Designing a minibinder against a bacterial HxlR-type protein

The target is a bacterial protein containing an HxlR-type helix-turn-helix domain. Its sequence, which may cover only that domain, is: MQNFHPNGNCPIRDVLSRLGDKWSMLVLITLHTNGTMRFSDIHKTIADVSQRMLTVTLRTLESDGLVKRKVYAEVPPRVEYCLTERGLSLIPHLEGLVNWALQQMPGIMESREKNDSVQKPM

The starting binder has 88 residues: SKYKKAVKKAAVAKAKKGGGESLLEKVLKAFKKNSKLYPEEAELLINYVKKSAKSPDDALKLLFDQAEDFTDDEDEFLKEAEEILKAA

A model of the two together, with the target as the first chain:
């Protein structure tokens, strides 16, 4: 663990810089839960993301091989998004983080309240 | 509908004054230039629009509707399309 600070060769630093935001995680979970989806269906599911941010997020996930898009040359053209095998392999780790958060959040909130005691009436 | 009204007012007025096909070609070139799509996907959309659009206004609508589905960034395209229409 002492070599976690390499000169930019650490895979986790790269992963976090590209995928460590809430939108990337939400998109991956959404596609896992619902399967293949069009952009508008993903946007409806993640209602608080802007169209611009969703666009950037999907392009990044596709570039990193976690999401694949398929273009159908029908009339009108159609695009669908789904997880790749690499994207699917990440899901158990995301679910682990979600489950950890569900179990630990009451204690985290208690600790946060205690450390913010200046703001509590006595 | 508010977006459609704004784009239609600026684009259609200029297109009818300046000649629809020449203006359409400039808008399509601006789309291809600003698109984040792979070149073959952008050409697919351009060809679809050339075959399907009933007017220059309809062509802009079709491009915009499809750009969202394709995860294209339409902000730069819209800026350039407005400038093309103002210069025409």
């Amino acid at each position: 663990m002492q070599n976690f600070h390499p000169n930019g060769n650490c895979p986790i630093r790269d992963v976090l810089s590209r995928l460590g935001d809430k939108w990337s995680m939400l998109v991956l979970i959404t596609l896992h839960t619902n399967g293949t989806m069009r952009f508008s269906d993903i946007h409806k599911t993640i209602a608080d993301v802007s169209q611009r941010m969703l666009t950037v997020t999907l392009r990044t996930l596709e570039s990193d091989g976690l999401v694949k898009r398929k273009v159908y040359a029908e009339v009108p053209p159609r695009v669908e998004y789904c997880l790749t095998e690499r994207g699917l392999s990440l899901i158990p780790h995301l679910e682990g983080l979600v489950n950890w958060a569900l179990q630990q959040m009451p204690g985290i909130m208690e600790s946060r309240e205690k450390n913010d005691s200046v703001q509590k009436p006595m | 509908s508010k977006y459609k009204k704004a784009v239609k007012k600026a684009a259609v007025a200029k297109a009818k004054k300046g000649g629809g096909e020449s203006l359409l070609e400039k808008v399509l070139k601006a789309f291809k230039k600003n698109s984040k799509l792979y070149p073959e996907e952008a050409e697919l959309l351009i060809n679809y629009v050339k075959k399907s659009a009933k007017s220059p206004d309809d062509a802009l609508k079709l491009l915009f509707d499809q750009a969202e589905d394709f995860t294209d960034d339409e902000d730069e395209f819209l800026k350039e399309a407005e400038e093309i229409l103002k210069a025409a």

The site on the target spans helix residues F39, S40, H43, Q51, R52, T55, R59 and E62, strand residues R69, V71, Y72, R78 and V79, and loop residues R38, A73, V75, P76 and P77. All structures and changes in binding described here come from computer prediction, with nothing measured at the bench. Each step makes one swap in the current lead, the best design so far.

What does E74Y, in the binder's fifth helix, do to the starting design? Predicted affinity rises, and this variant becomes the current lead. The glutamate only grazes target Q51, whereas the tyrosine rests against it and adds a backbone hydrogen bond. The whole binder also shifts, gaining contacts such as a hydrogen bond from its E68 to target H43 and losing others, so the benefit may extend beyond the ring itself.

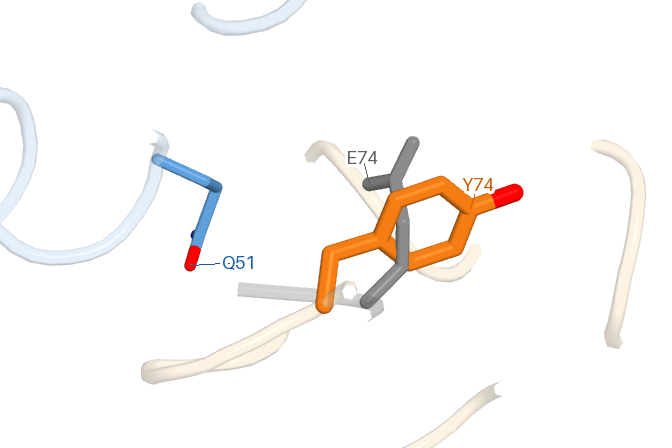
E74Y, with the old binder laid onto the new pose, the old side chain in gray, the new one in orange and target Q51 in blue. The close-ups each come from a single predicted structure, whose polar contacts are dashed; a bond that most other predictions lack is treated as absent in the text.

How does E68D, in the binder's fourth helix, fare? Predicted affinity falls sharply, and E68 stays. The glutamate lies against target F39 and S40 and hydrogen-bonds to H43, but with aspartate the binder cannot be placed reliably. The charge is the same, which suggests that the extra carbon of glutamate matters, for reach or for helix stability.

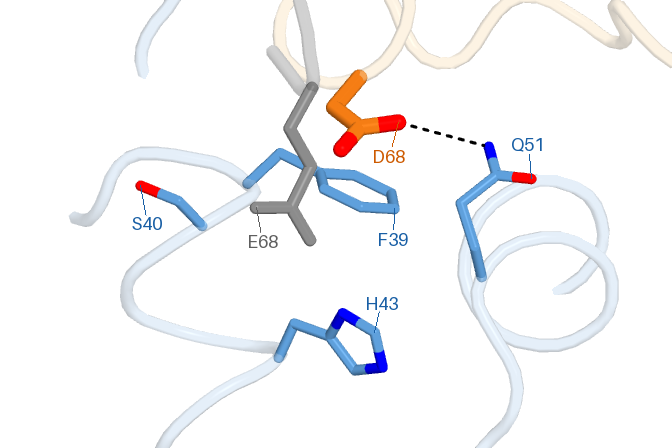
E68D with target F39, S40, H43 and Q51.

What about D69H, next along that helix? Predicted affinity is far lower, and the swap is dropped. The aspartate forms a salt bridge with target R38 and hydrogen bonds to both the backbone and side chain of target S40. The histidine variant has no dependable binding position, probably because a larger, mostly neutral ring cannot replace a compact carboxylate in this network.

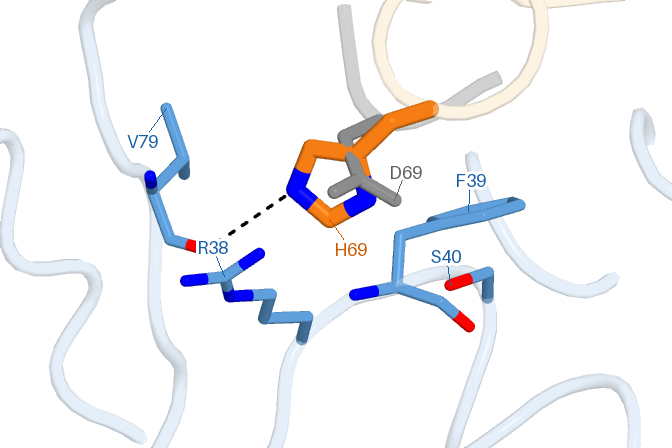
D69H with target R38, F39, S40 and V79.

What follows from E41T, in the binder's third helix? A large rise in predicted affinity makes this the current lead. The glutamate has a salt bridge to target R69 and touches V71. Threonine touches both and hydrogen-bonds to R69, while binder D72 gains a backbone hydrogen bond to target T55 and binder L45 leaves target P77. A short polar side chain may let the surfaces fit together well enough to outweigh the lost charge pair.

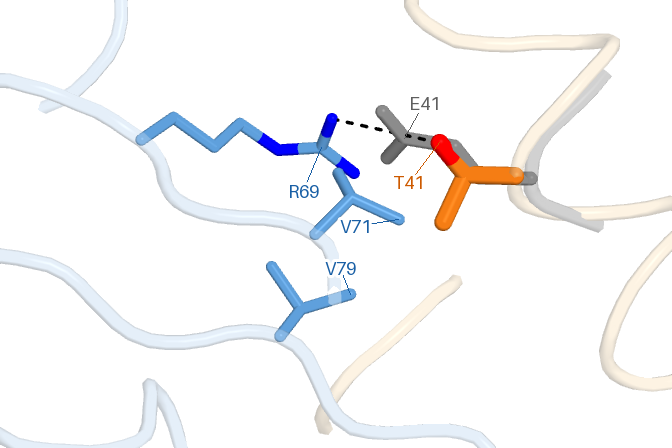
E41T with target R69, V71 and V79.

Does L62K, in the binder's fourth helix, change anything? Predicted affinity is about the same, so the current lead stands. Neither leucine nor lysine keeps up any contact with the target, which probably explains why the added charge matters so little.

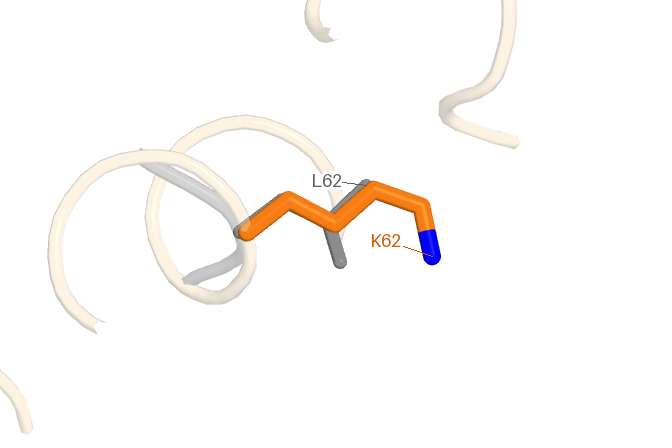
L62K, with no target residue close enough to be drawn.

What happens with Y38Q, in a binder loop? Predicted affinity falls steeply, and the tyrosine is kept. It hydrogen-bonds to target R59 and E62 and nestles against target E62 and R69, while the glutamine variant yields no trustworthy arrangement of the complex. Glutamine can form hydrogen bonds too, so the missing ingredient may be the broad, rigid ring.

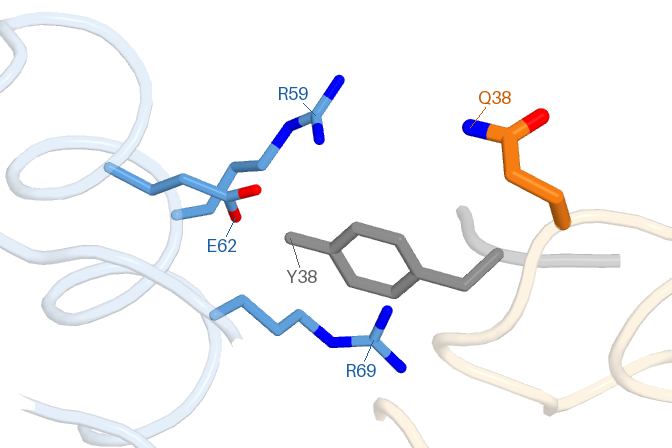
Y38Q laid onto the earlier design's pose, with target R59, E62 and R69.

How does L37I, in the same loop, compare? It leaves predicted affinity essentially level and is not adopted. Leucine brushes target T55 and R59. Isoleucine sits more firmly against R59, but binder Y38 loses its hydrogen bond to that arginine. The two changes may offset each other, or both may be minor.

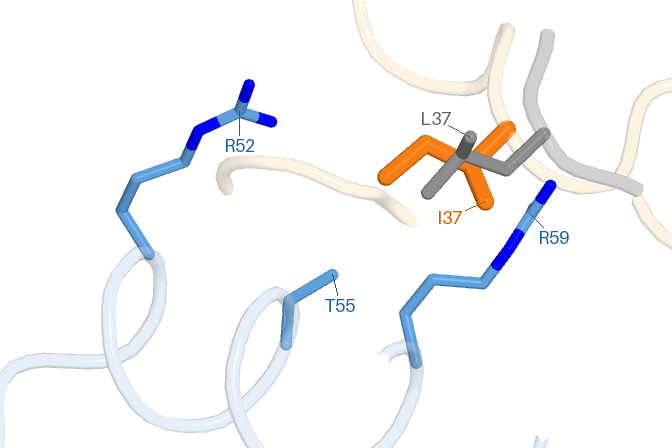
L37I with target R52, T55 and R59.

What is the effect of A67V, in the binder's fourth helix? Predicted affinity hardly moves, and alanine stays. Neither residue has a lasting contact with the target, so the extra bulk appears to be tolerated without adding anything to the interface.

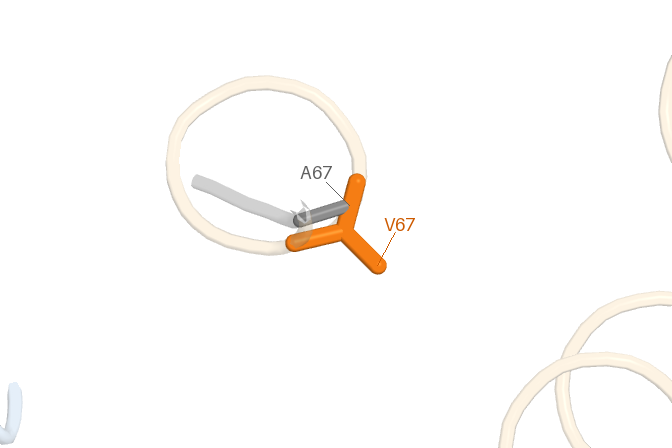
A67V, with no target residue near enough to appear.

Where does D73H, in the loop before the binder's fifth helix, leave the design? Predicted affinity is much as before, and the current lead is unchanged. The aspartate's salt bridge to target R52 gives way to a glancing contact with Q51. Elsewhere, binder L37 and D72 gain contacts with target R59 and Q51 respectively, and binder Y38 loses its bond to R59. The salt bridge seems dispensable, or at least replaceable.

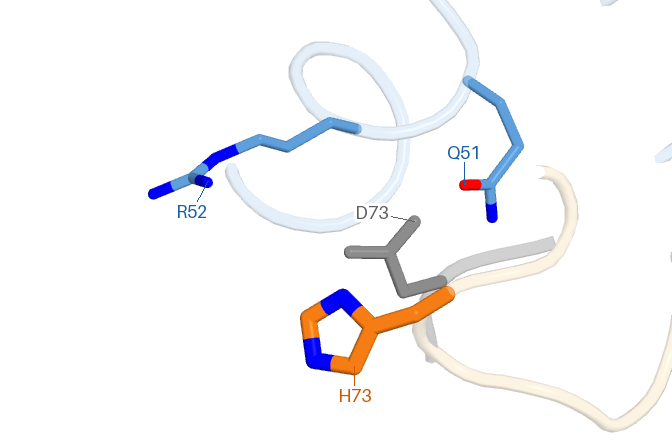
D73H with target Q51 and R52.

What does the binder loop swap Y38E do? Predicted affinity is much lower, so Y38 remains. The tyrosine's contacts with target R59, E62 and R69 give way to a complex too uncertain to interpret. Glutamate might pair with the arginines, but it could also repel E62. Since neutral glutamine also fares badly, loss of the ring is the simpler explanation.

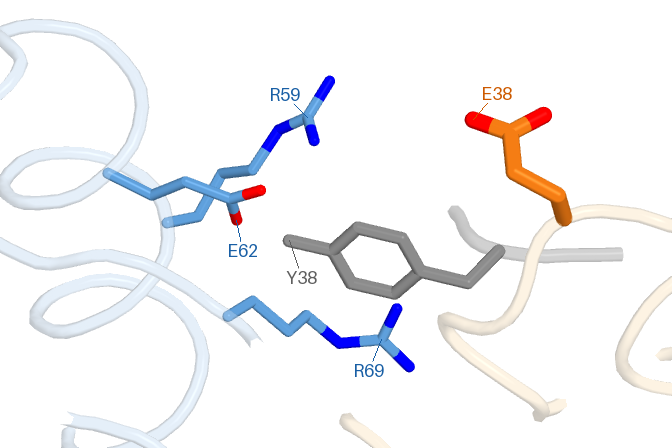
Y38E laid onto the earlier design's pose, with target R59, E62 and R69.

How does the binder respond to F70R, in its fourth helix? Predicted affinity falls a long way, and the swap is discarded. Phenylalanine lies against the nonpolar target residues P77 and V79. Arginine finds a hydrogen bond to the P77 backbone but brings its positive charge near target R38, and several other contacts rearrange. Repulsion and lost hydrophobic contact probably outweigh the new bond.

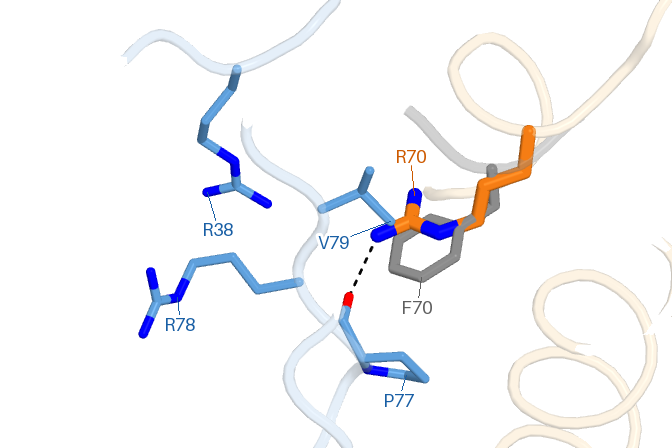
F70R with target R38, P77, R78 and V79.

What comes of S52V, in the binder's third helix? There is no appreciable change in predicted affinity, and serine is retained. Both side chains merely skim target V75, so this position seems too peripheral for valine to build a useful hydrophobic contact.

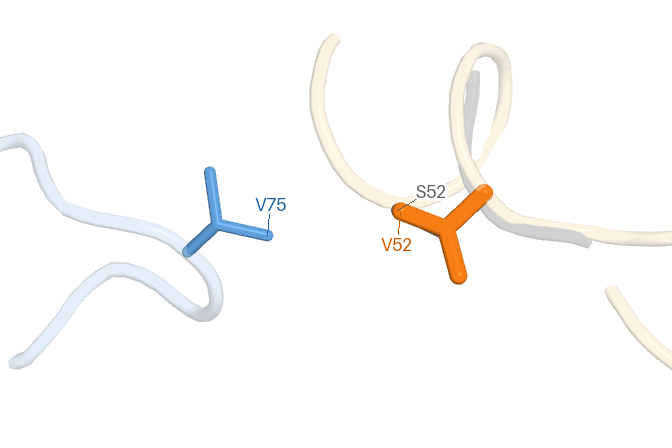
S52V with target V75.

And L44Q, in the same helix? Predicted affinity is lower, so leucine stays. It fits against target A73 and P77, whereas glutamine makes only faint contact with target V71 and P77. A polar amide is probably a poorer match for this nonpolar patch.

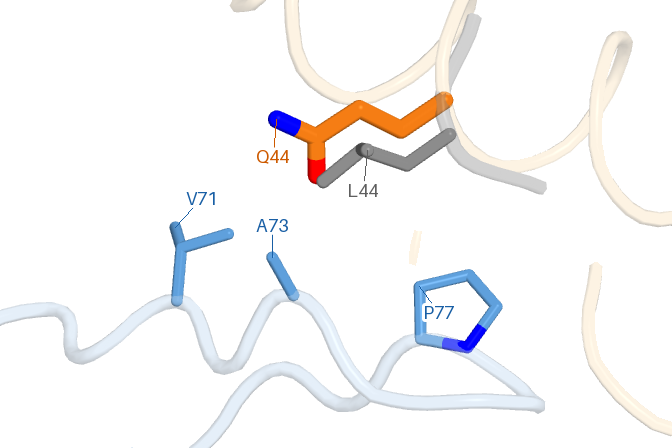
L44Q with target V71, A73 and P77.

What results from D72K, in the loop after the binder's fourth helix? Predicted affinity falls heavily, and the current lead holds. Both residues make the same backbone hydrogen bond to target T55, so the direct contacts do not explain the fall. Binder E68 slips off target S40, and binder Y38 loses its bond to target R59, though that bond also disappears in harmless swaps. Charge is a plausible cause, since lysine adds a positive group near the target stretch carrying R52 and R59.

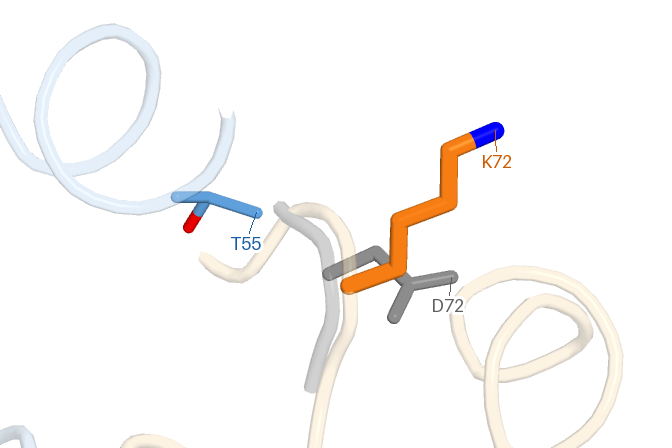
D72K with target T55.

How does D72L fare at that position? Predicted affinity is lower, though less drastically, and aspartate is kept. Leucine retains the backbone bond to target T55, adds one to Q51 and leans against T55 and R59, so extra contacts do not guarantee improvement. The order of negative, then neutral, then positive fits the idea that this position benefits from a charge opposite to the target's arginines.

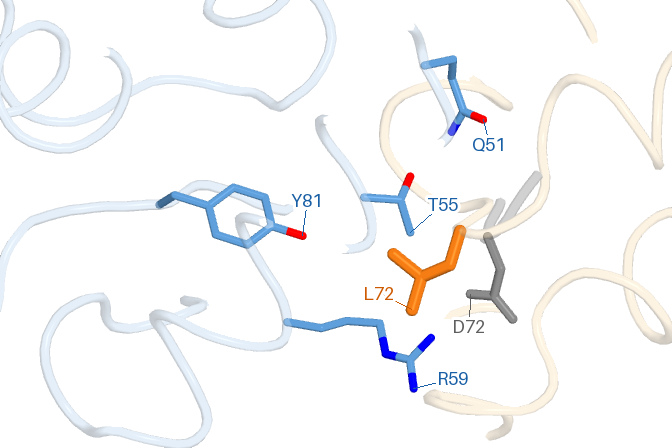
D72L with target Q51, T55, R59 and Y81.

What does D73F do, one residue along the binder loop? Predicted affinity is higher, and the variant becomes the current lead. Phenylalanine gives up the salt bridge to target R52 and lies against R52 and T55, while binder E76 takes over the pairing with R52. Binder L37 and D72 gain backbone hydrogen bonds to target R59 and Q51 respectively, although binder T41 loses touch with target V71, and binder E68 with target F39 and H43. Histidine also removes the charge but brings no gain, which suggests that the benefit comes from the more hydrophobic ring and the adjustments around it.

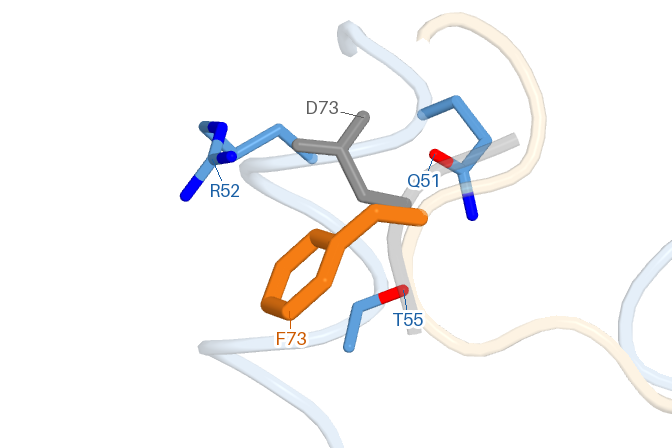
D73F with target Q51, R52 and T55.

The best design overall is E41T+D73F+Y74 in residue terms, reached from the start by E41T+D73F+E74Y. Its predicted affinity is far higher than the starting binder's, and its interface is modelled with confidence. Its sequence is: SKYKKAVKKAAVAKAKKGGGESLLEKVLKAFKKNSKLYPETAELLINYVKKSAKSPDDALKLLFDQAEDFTDFYDEFLKEAEEILKAA

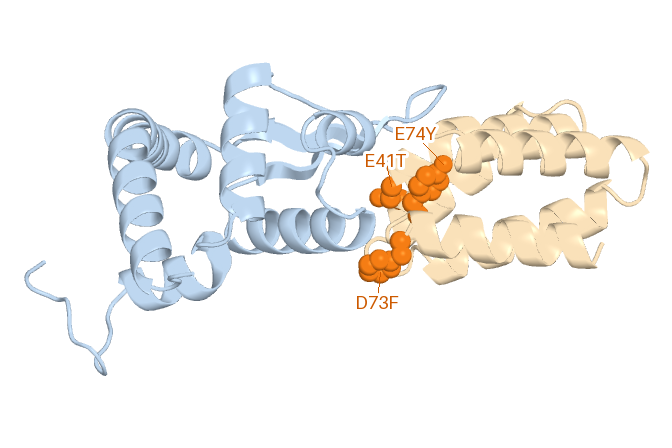
The whole final complex, with the target in pale blue, the binder in pale orange and the side chains that differ from the start as orange spheres.

The predictions favor a binder that covers the target's nonpolar patch with hydrophobic side chains. Binder L44 meets target A73 and P77, and binder F70 meets target P77, R78 and V79. Binder Y48 lies along target V75 to P77, though no swap tests it. Aromatic rings are also favored on more polar ground: binder Y38 against target E62 and R69, binder F73 against target R52 and T55, and binder Y74 against target Q51.

Among the binder's polar positions, the predictions favor a compact threonine at 41 for target R69, glutamate at 68 beside target S40, aspartate at 69 for target R38 and S40, and aspartate at 72, with E76 supplying a salt bridge to target R52. They disfavor positive charge at binder positions 70 and 72, loss of the ring at 38, a polar residue at 44, a shorter acid at 68 and removal of the acid at 69 or 72. The swaps tried at binder positions 37, 52, 62 and 67 make little difference to predicted affinity.